# An antibody Fv against a bacterial DNA binding HTH domain-containing protein

The target was a bacterial DNA binding HTH domain-containing protein: MEIYPIRAHRIHIVITLDLREFQQQQEKDFLQTSLQQAKFNQKKAAELLGLTYHQLRALLKKHQI

The starting Fv, its heavy (H:) and light (L:) chains each numbered sequentially: VH: EVQLVQSGAEVKKPGESLKISCKGSGYTFTNHYIGWVRQMPGKGLEWMGIIDPSISDTRYSPSFQGQVTISADKSISTAYLQWSSLKASDTAMYYCARRSTYLRGFGFWGQGTLVTVSS VL: DIVMTQSPDSLAVSLGERATINCKSSQSLFLEFFGLNFLAWYQQKPGQPPKLLIYWASRRASGVPDRFSGSGSGTDFTLTISSLQAEDVAVYYCQQVSGLTITFGQGTKVEIK

A model of the two together, with the target as the first chain:
Amino acid sequence: MEIYPIRAHRIHIVITLDLREFQQQQEKDFLQTSLQQAKFNQKKAAELLGLTYHQLRALLKKHQI
Amino acid sequence: EVQLVQSGAEVKKPGESLKISCKGSGYTFTNHYIGWVRQMPGKGLEWMGIIDPSISDTRYSPSFQGQVTISADKSISTAYLQWSSLKASDTAMYYCARRSTYLRGFGFWGQGTLVTVSS
Amino acid sequence: DIVMTQSPDSLAVSLGERATINCKSSQSLFLEFFGLNFLAWYQQKPGQPPKLLIYWASRRASGVPDRFSGSGSGTDFTLTISSLQAEDVAVYYCQQVSGLTITFGQGTKVEIK
Repeated sequence: MEIYPIRAHRIHIVITLDLREFQQQQEKDFLQTSLQQAKFNQKKAAELLGLTYHQLRALLKKHQI
Repeated sequence: EVQLVQSGAEVKKPGESLKISCKGSGYTFTNHYIGWVRQMPGKGLEWMGIIDPSISDTRYSPSFQGQVTISADKSISTAYLQWSSLKASDTAMYYCARRSTYLRGFGFWGQGTLVTVSS
Repeated sequence: DIVMTQSPDSLAVSLGERATINCKSSQSLFLEFFGLNFLAWYQQKPGQPPKLLIYWASRRASGVPDRFSGSGSGTDFTLTISSLQAEDVAVYYCQQVSGLTITFGQGTKVEIK
């Protein structure tokens, strides 16, 4: 499956974030990027990230996306 | 702890049907894809297909499309692999594996189910 | 489908020496929008299921010793065992893992010389 990047580069500045905070921000970035690439089709976004549909929905709610 | 426990070894004859199982525990079953992998004796790993158990959506490898059925019963946290008519060439070890999130590969594997098909 | 090709098919390495396994994909595994290569490495010891070693081409899975490292990008990837131990005798597989299409390399058998 080929998807043109809408925003191809992530600048993850690893400053003084703890591991949990860094992982949550990376997670949010994956979710937002996958939605943009899937043109906001949630099932396609889940497939791009290897998430089940159920897990994608739960993660979008967790991150208020 | 995450565990995938597969049903026991099977000895079958050509033409018989078979359904083997993979029961997941220690995690939310509907949050993860389950994949099936074949390994013929002395050979490498072959991906067969994958299921999203939350919506019962499956994707098969082209080599296995129409040859097997992958299904899941989320009420008992179990995925299945089944054949309607076994062939001698189906003799192999079959693994289920749970996909890690964010395309991190398959972090948890079942112990395998040996299927032997012979006249 | 993406074809994954490993080299060599087998190799023998003395204890404590470096083992190097190569994996080549028929298409790039780098997805620009994530900035990651979606390649995994597995170890399979005789009589056991595969065990995940490396994901995203270079990240070690939990509990994997530091002597295992992954490198490469695009179509060319390498698994390195910096100092081979007796328990590292196994077959190693690369795997492309993007989307719902999954492909394994043919495997590389590592033995003690």

Every structure and outcome here came from computer prediction, and none was confirmed by experiment.

## Around the target's His54 and Phe30

We began with isoleucine in place of H:Thr30 and leucine in place of L:Ile102. Carrying these, the Fv was probably a stronger binder than the start, and it became the incumbent, our best design so far. Like the threonine, H:Ile30 lay against the target's His54 and hydrogen-bonded through its backbone to target Thr52. Neither light-chain side chain held a steady contact, although H:Leu103 newly reached target Leu48. Which mutation helped was unclear.

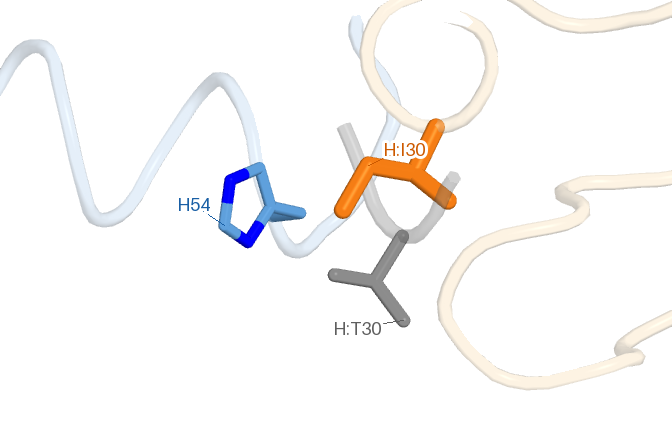
Isoleucine in place of H:Thr30 beside target His54, with the old side chain gray, the new one orange and target residues blue. Each close-up shows one of several predicted models, with close polar atoms joined by dashes; the text counts only contacts that most of the models share.

Next came glutamate in place of H:Asp57, phenylalanine in place of H:Leu103 and serine in place of L:Gly35. Predicted engagement fell sharply. The glutamate kept the salt bridge to target Lys43, and the serine lost only a faint contact. The phenylalanine still rested on target Leu48 and Leu49, and added Gly50, but the backbone-to-backbone hydrogen bond to Leu49 disappeared. Perhaps the ring held the main chains apart.

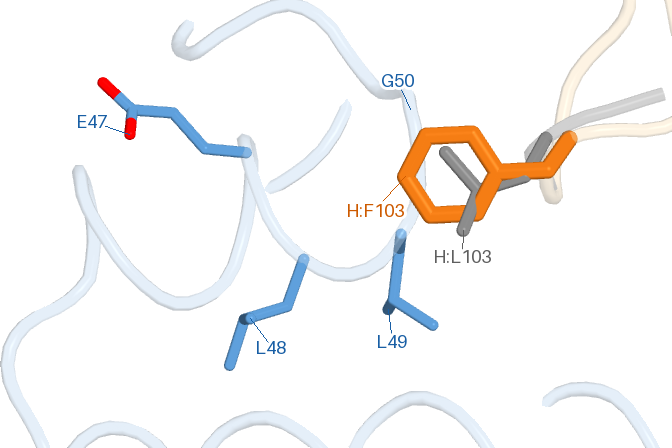
Phenylalanine in place of H:Leu103, with target Leu48, Leu49 and Gly50.

The mutant with leucine in place of H:Ser54, lysine in place of L:Phe33 and threonine in place of L:Phe34 badly underperformed the incumbent in predicted binding. It could not be placed reliably on the target. The serine had hydrogen-bonded to the backbone of target His54, which a leucine side chain cannot do, and the rings had covered target Phe30, Thr33, Gln37 and Leu49. Any of these losses could have mattered.

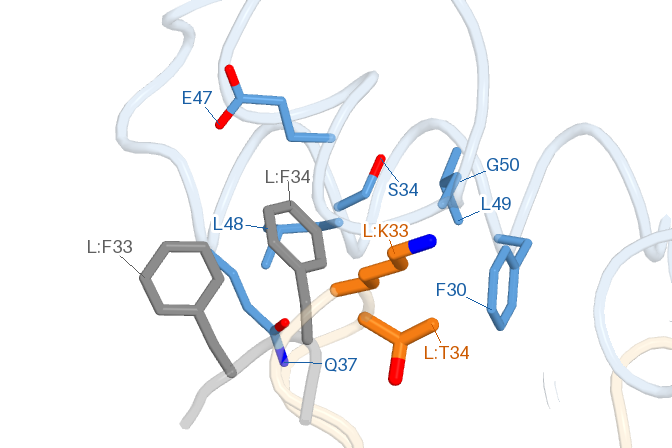
Lysine in place of L:Phe33 and threonine in place of L:Phe34, near target Phe30, Gln37 and Leu49.

With threonine back in place of H:Ile30 and leucine in place of L:Phe34, the Fv probably bound much like the incumbent, which we kept. H:Thr30 made the same contacts as isoleucine. L:Leu34 gave up target Thr33 but still covered Phe30 and Leu49, while neighbouring L:Phe33 picked up target Ser34 and Leu48. That greasy patch apparently did not demand a ring at L:34.

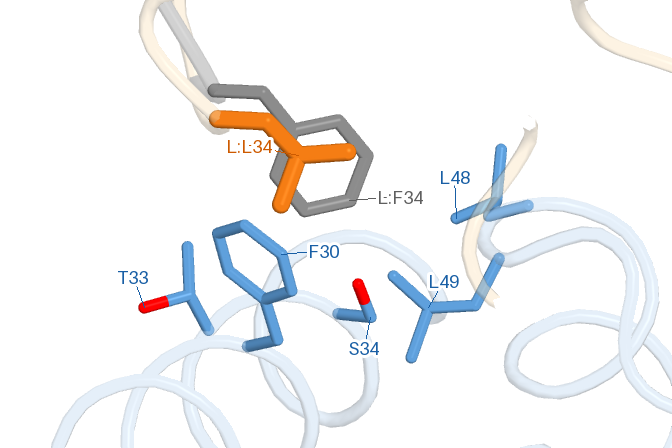
Leucine in place of L:Phe34, with target Phe30, Thr33 and Leu49.

## CDR-H2 and the target's Thr52 and Tyr53

What about glutamate in place of H:Asp52, serine in place of L:Gly99 and aspartate in place of L:Leu100? Modelled engagement was greatly reduced. The glutamate kept the aspartate's contact with target Thr52 and its hydrogen bond to the Tyr53 backbone, even adding a salt bridge to Lys43. But H:Ser54 lost its hydrogen bond, H:Ile55 left target Tyr53 and H:Arg99 left Gly50, as though the longer side chain had unsettled the fit. Both light-chain positions also lost touch with target Glu47, which would tend to repel an aspartate.

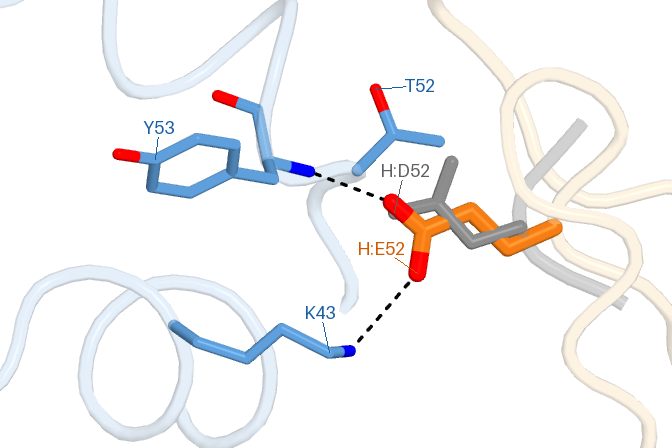
Glutamate in place of H:Asp52, with target Lys43, Thr52 and Tyr53.

Predicted binding of the mutant with glycine in place of H:Asp52 and methionine in place of L:Phe34 fell far short of the incumbent's. No trustworthy complex emerged. Glycine had no side chain to bond to the backbone of target Tyr53. Since L:34 had accepted leucine, the missing aspartate was the likelier cause, though methionine was not cleared.

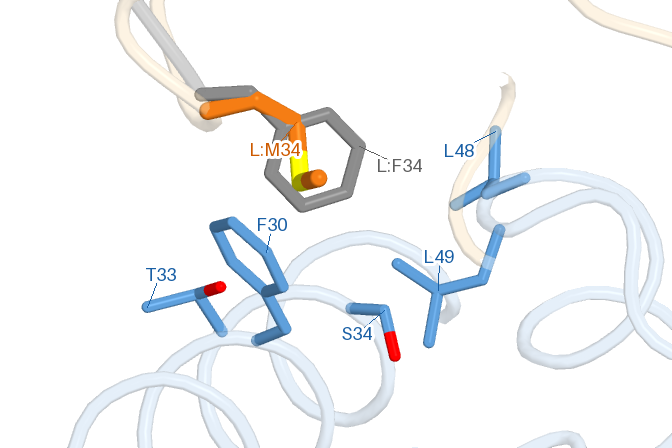
Methionine in place of L:Phe34, with target Phe30, Thr33 and Leu49.

Given glutamate in place of H:Pro53, phenylalanine in place of H:Leu103 and glycine in place of L:Phe33, the Fv was probably a much weaker binder. The glutamate, like the proline, only grazed target Thr52, and the glycine gave up most of the ring's contact with target Thr33 and Gln37. Again H:Phe103 lacked the main-chain bond to target Leu49.

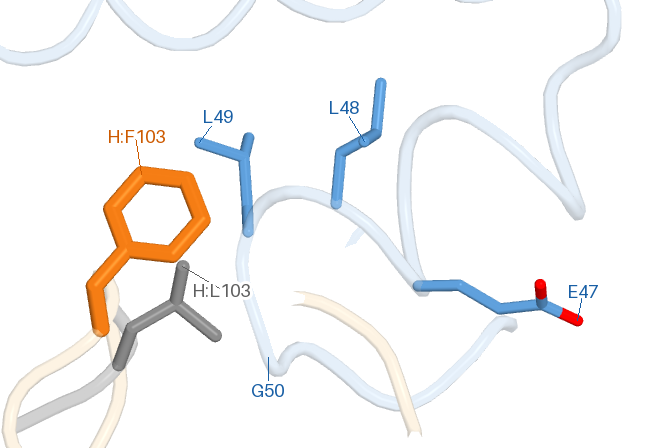
Phenylalanine in place of H:Leu103, with target Glu47 through Gly50.

Lysine in place of H:Asp52, tyrosine in place of H:Ile55 and alanine in place of L:Arg59 cut predicted engagement steeply. The binding mode was left uncertain. The isoleucine had leaned on target Lys43 and Tyr53, while the arginine had merely brushed the target's N-terminal stretch. Swapping the Tyr53-bonding aspartate for a long positive side chain near target Lys43 was a plausible liability.

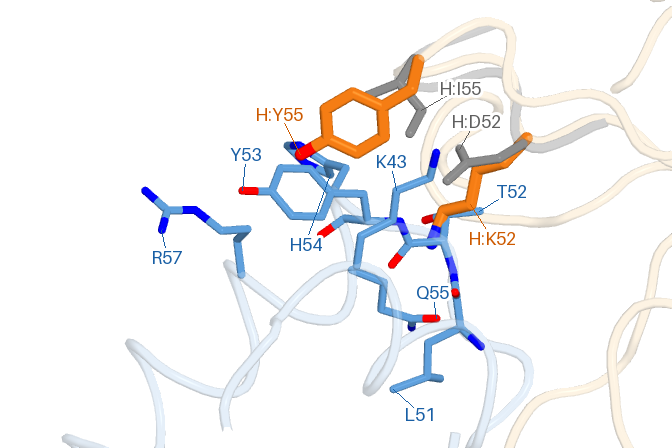
Lysine in place of H:Asp52 and tyrosine in place of H:Ile55, laid onto the earlier design's pose near target Lys43, Thr52 and Tyr53.

## The target's Glu47 and the edges of the site

The mutant with serine in place of H:Arg99, isoleucine in place of L:Gly35 and lysine in place of L:Leu100 trailed far behind in computed binding. None of the new residues held the target steadily. The arginine's contact with target Gly50 went, as did the leucine's with Glu47, and H:Leu103 slipped off target Leu48. Despite its opposite charge, the lysine formed no salt bridge with Glu47.

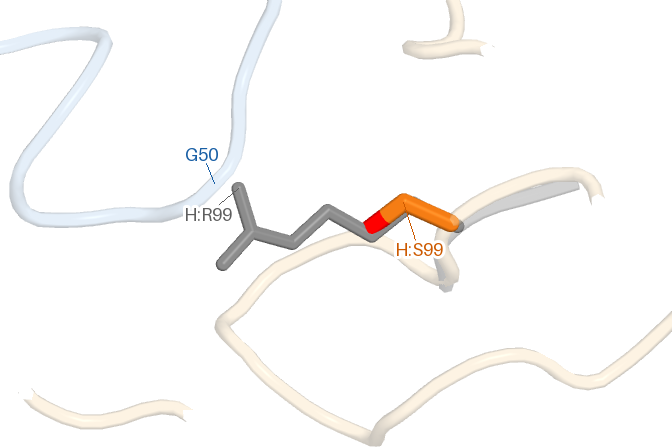
Serine in place of H:Arg99, beside target Gly50.

Carrying tryptophan in place of H:Arg98 and asparagine in place of L:Phe33, the Fv was probably a weaker binder than the incumbent. The asparagine stayed on target Thr33 and traded packing against Gln37 for a hydrogen bond. H:98 had no steady target contact before or after, so the contacts did not explain the decline. The tryptophan might have disturbed the base of CDR-H3.

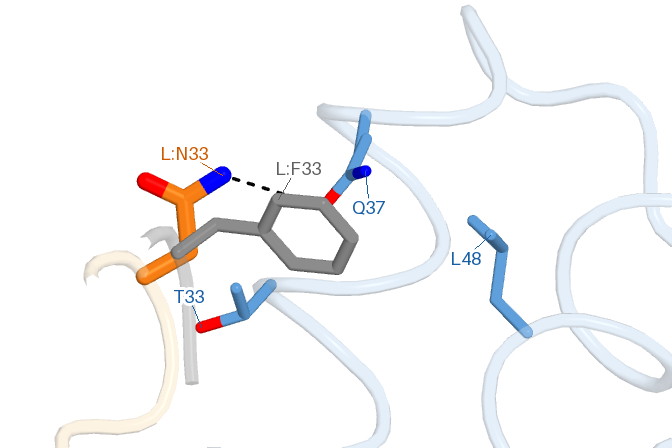
Asparagine in place of L:Phe33, with target Thr33 and Gln37.

We then had histidine in place of H:Tyr33, asparagine in place of H:Asp57 and methionine in place of L:Leu36. Predicted engagement was comparable, and the incumbent stayed. The histidine still covered target Gly50, Leu51 and Thr52, without the tyrosine's bond to the Leu51 backbone. The asparagine lost the salt bridge to target Lys43 but also relieved a like-charge approach to Glu47, changes that may have cancelled. The methionine kept target Phe30 while dropping Ile6, and L:Leu100 came away from Glu47.

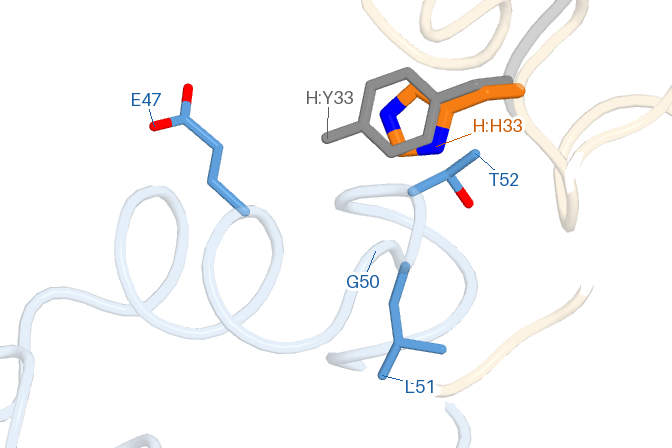
Histidine in place of H:Tyr33, with target Gly50, Leu51 and Thr52.

The mutant with arginine in place of H:Ile30, valine in place of H:Thr101 and isoleucine in place of L:Arg59 was predicted to underperform by a wide margin. It found no dependable position on the target. H:Ile30 had lain against target His54 and H:Thr101 against Leu51, but with no new contacts to inspect, the cause remained open.

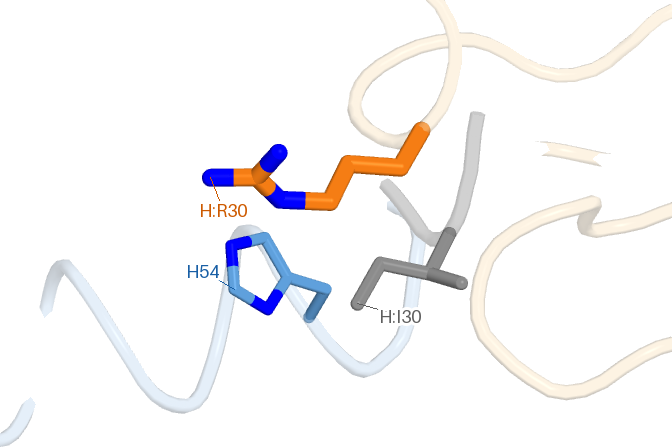
Arginine in place of H:Ile30, beside target His54.

With just glutamate in place of H:Asp57 and serine in place of L:Gly35, the Fv was probably no different a binder, and we retained the incumbent. The glutamate sat as aspartate had, paired with target Lys43 and close to Glu47, while the serine lost a glancing contact with target Ile6. Now recall that this same pair had fared far worse alongside H:Phe103. That comparison placed the earlier damage on the phenylalanine.

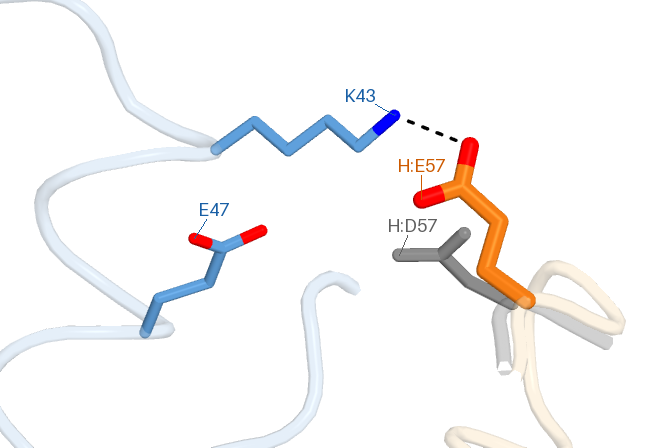
Glutamate in place of H:Asp57, with target Lys43 and Glu47.

## CDR-H3 and the target's loop at Gly50

Glycine in place of H:Asp52, together with proline in place of H:Thr101, greatly reduced modelled engagement. No convincing complex was predicted. The side chain that bonded to target Tyr53 was missing again, and proline, replacing a residue that lay on target Leu51, would have constrained the CDR-H3 backbone. Either could have been responsible.

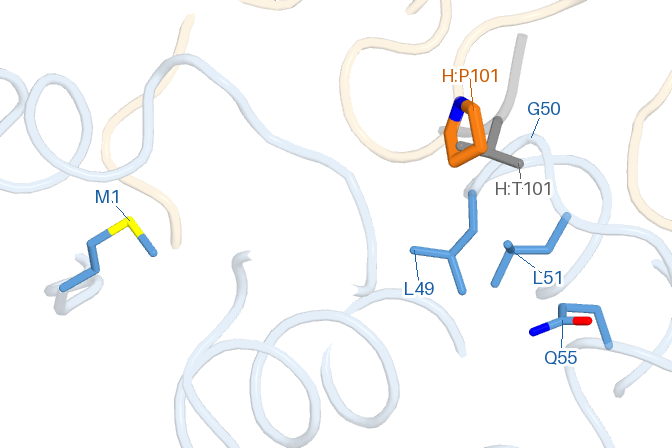
Proline in place of H:Thr101, near target Leu49, Gly50 and Leu51.

The mutant with glycine in place of H:Thr101, asparagine in place of H:Leu103 and glutamine in place of L:Phe33 outperformed the incumbent in predicted binding, and replaced it. H:Asn103 kept the main-chain bond and packing with target Leu49, and added hydrogen bonds to the backbone of Leu48 and Gly50. Here a target helix ends, and helix ends typically leave carbonyls free for a small amide to satisfy. L:Gln33 preserved the ring's contacts with target Thr33 and Gln37 while also hydrogen-bonding to Gln37. H:Gly101 only skimmed the target, and H:Tyr33 lost its bond to Leu51. The new polar contacts plausibly outweighed those losses, but no single mutation could take the credit.

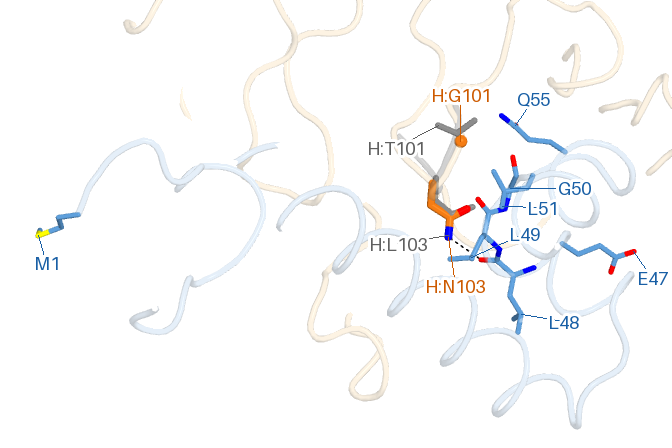
Asparagine in place of H:Leu103 and glycine in place of H:Thr101, with target Leu48 through Leu51.

Carrying aspartate in place of H:Gly107 and serine in place of L:Glu32, the Fv probably bound about as well as the new incumbent, which stood. Neither position held a steady target contact before or after, consistent with so little change.

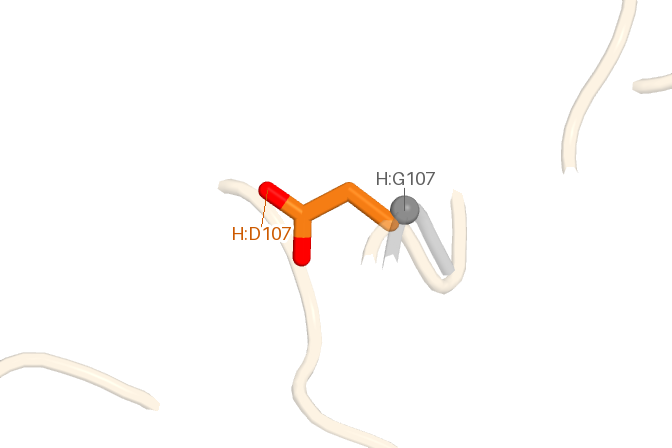
Aspartate in place of H:Gly107, with no target residue close enough to be drawn.

With tryptophan in place of H:Tyr33, serine in place of H:Asp52 and arginine in place of L:Phe34, predicted engagement dropped far below the incumbent's. The complex could not be modelled with confidence. These mutations put a larger ring over target Gly50 to Thr52, removed the carboxylate at Tyr53, and brought a charge to the hydrophobic patch of target Phe30 and Leu49. Their effects could not be separated.

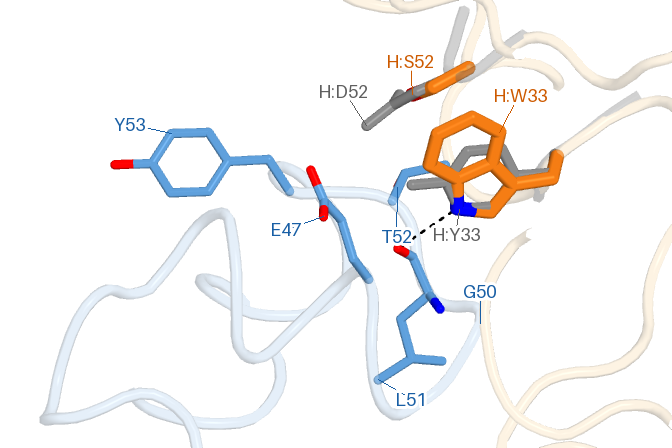
Tryptophan in place of H:Tyr33 and serine in place of H:Asp52, with target Gly50 through Tyr53.

## The whole interface

The best design overall carried H:Ile30, H:Gly101, H:Asn103, L:Gln33 and L:Leu102. It was predicted to bind far better than the start, through a confidently modelled interface.

Its sequence was: VH: EVQLVQSGAEVKKPGESLKISCKGSGYTFINHYIGWVRQMPGKGLEWMGIIDPSISDTRYSPSFQGQVTISADKSISTAYLQWSSLKASDTAMYYCARRSGYNRGFGFWGQGTLVTVSS VL: DIVMTQSPDSLAVSLGERATINCKSSQSLFLEQFGLNFLAWYQQKPGQPPKLLIYWASRRASGVPDRFSGSGSGTDFTLTISSLQAEDVAVYYCQQVSGLTLTFGQGTKVEIK

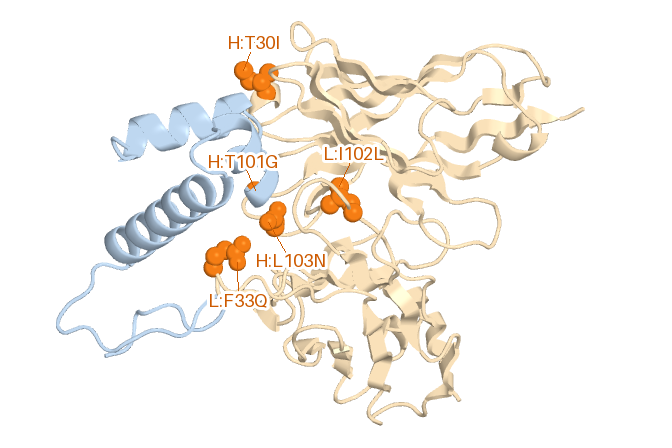
The whole final complex, with the target pale blue, the binder pale orange and side chains that differ from the start as orange spheres.

So what did this target want? Above all, the predictions favored partners for its exposed backbone from Leu48 to His54. At H:103, leucine and asparagine both kept the main-chain bond to target Leu49, and the best design used the amide to reach further backbone atoms. Phenylalanine there was the clearest thing to avoid. H:Asp52 and H:Ser54 bonded to the backbone of target Tyr53 and His54. Every mutant that replaced the aspartate, even with glutamate, was predicted to bind far worse, though it was never changed alone.

The predictions also favored hydrophobic cover for target Phe30 and Leu49, supplied by L:Phe34, where leucine was tolerated, and by H:Tyr102. That tyrosine, never mutated, also hydrogen-bonded to target Glu27 and the Leu49 backbone. Tyrosine or histidine at H:33 covered the target's loop, and L:Gln33 offered both packing and a hydrogen bond at target Gln37.

Charge pairing appeared to matter less. H:57 accepted aspartate, glutamate or asparagine, while mutants with either charge at L:100 fared poorly. Overall, the predictions favored compact hydrogen-bonding side chains along the target's backbone, with nonpolar ones over its hydrophobic patch.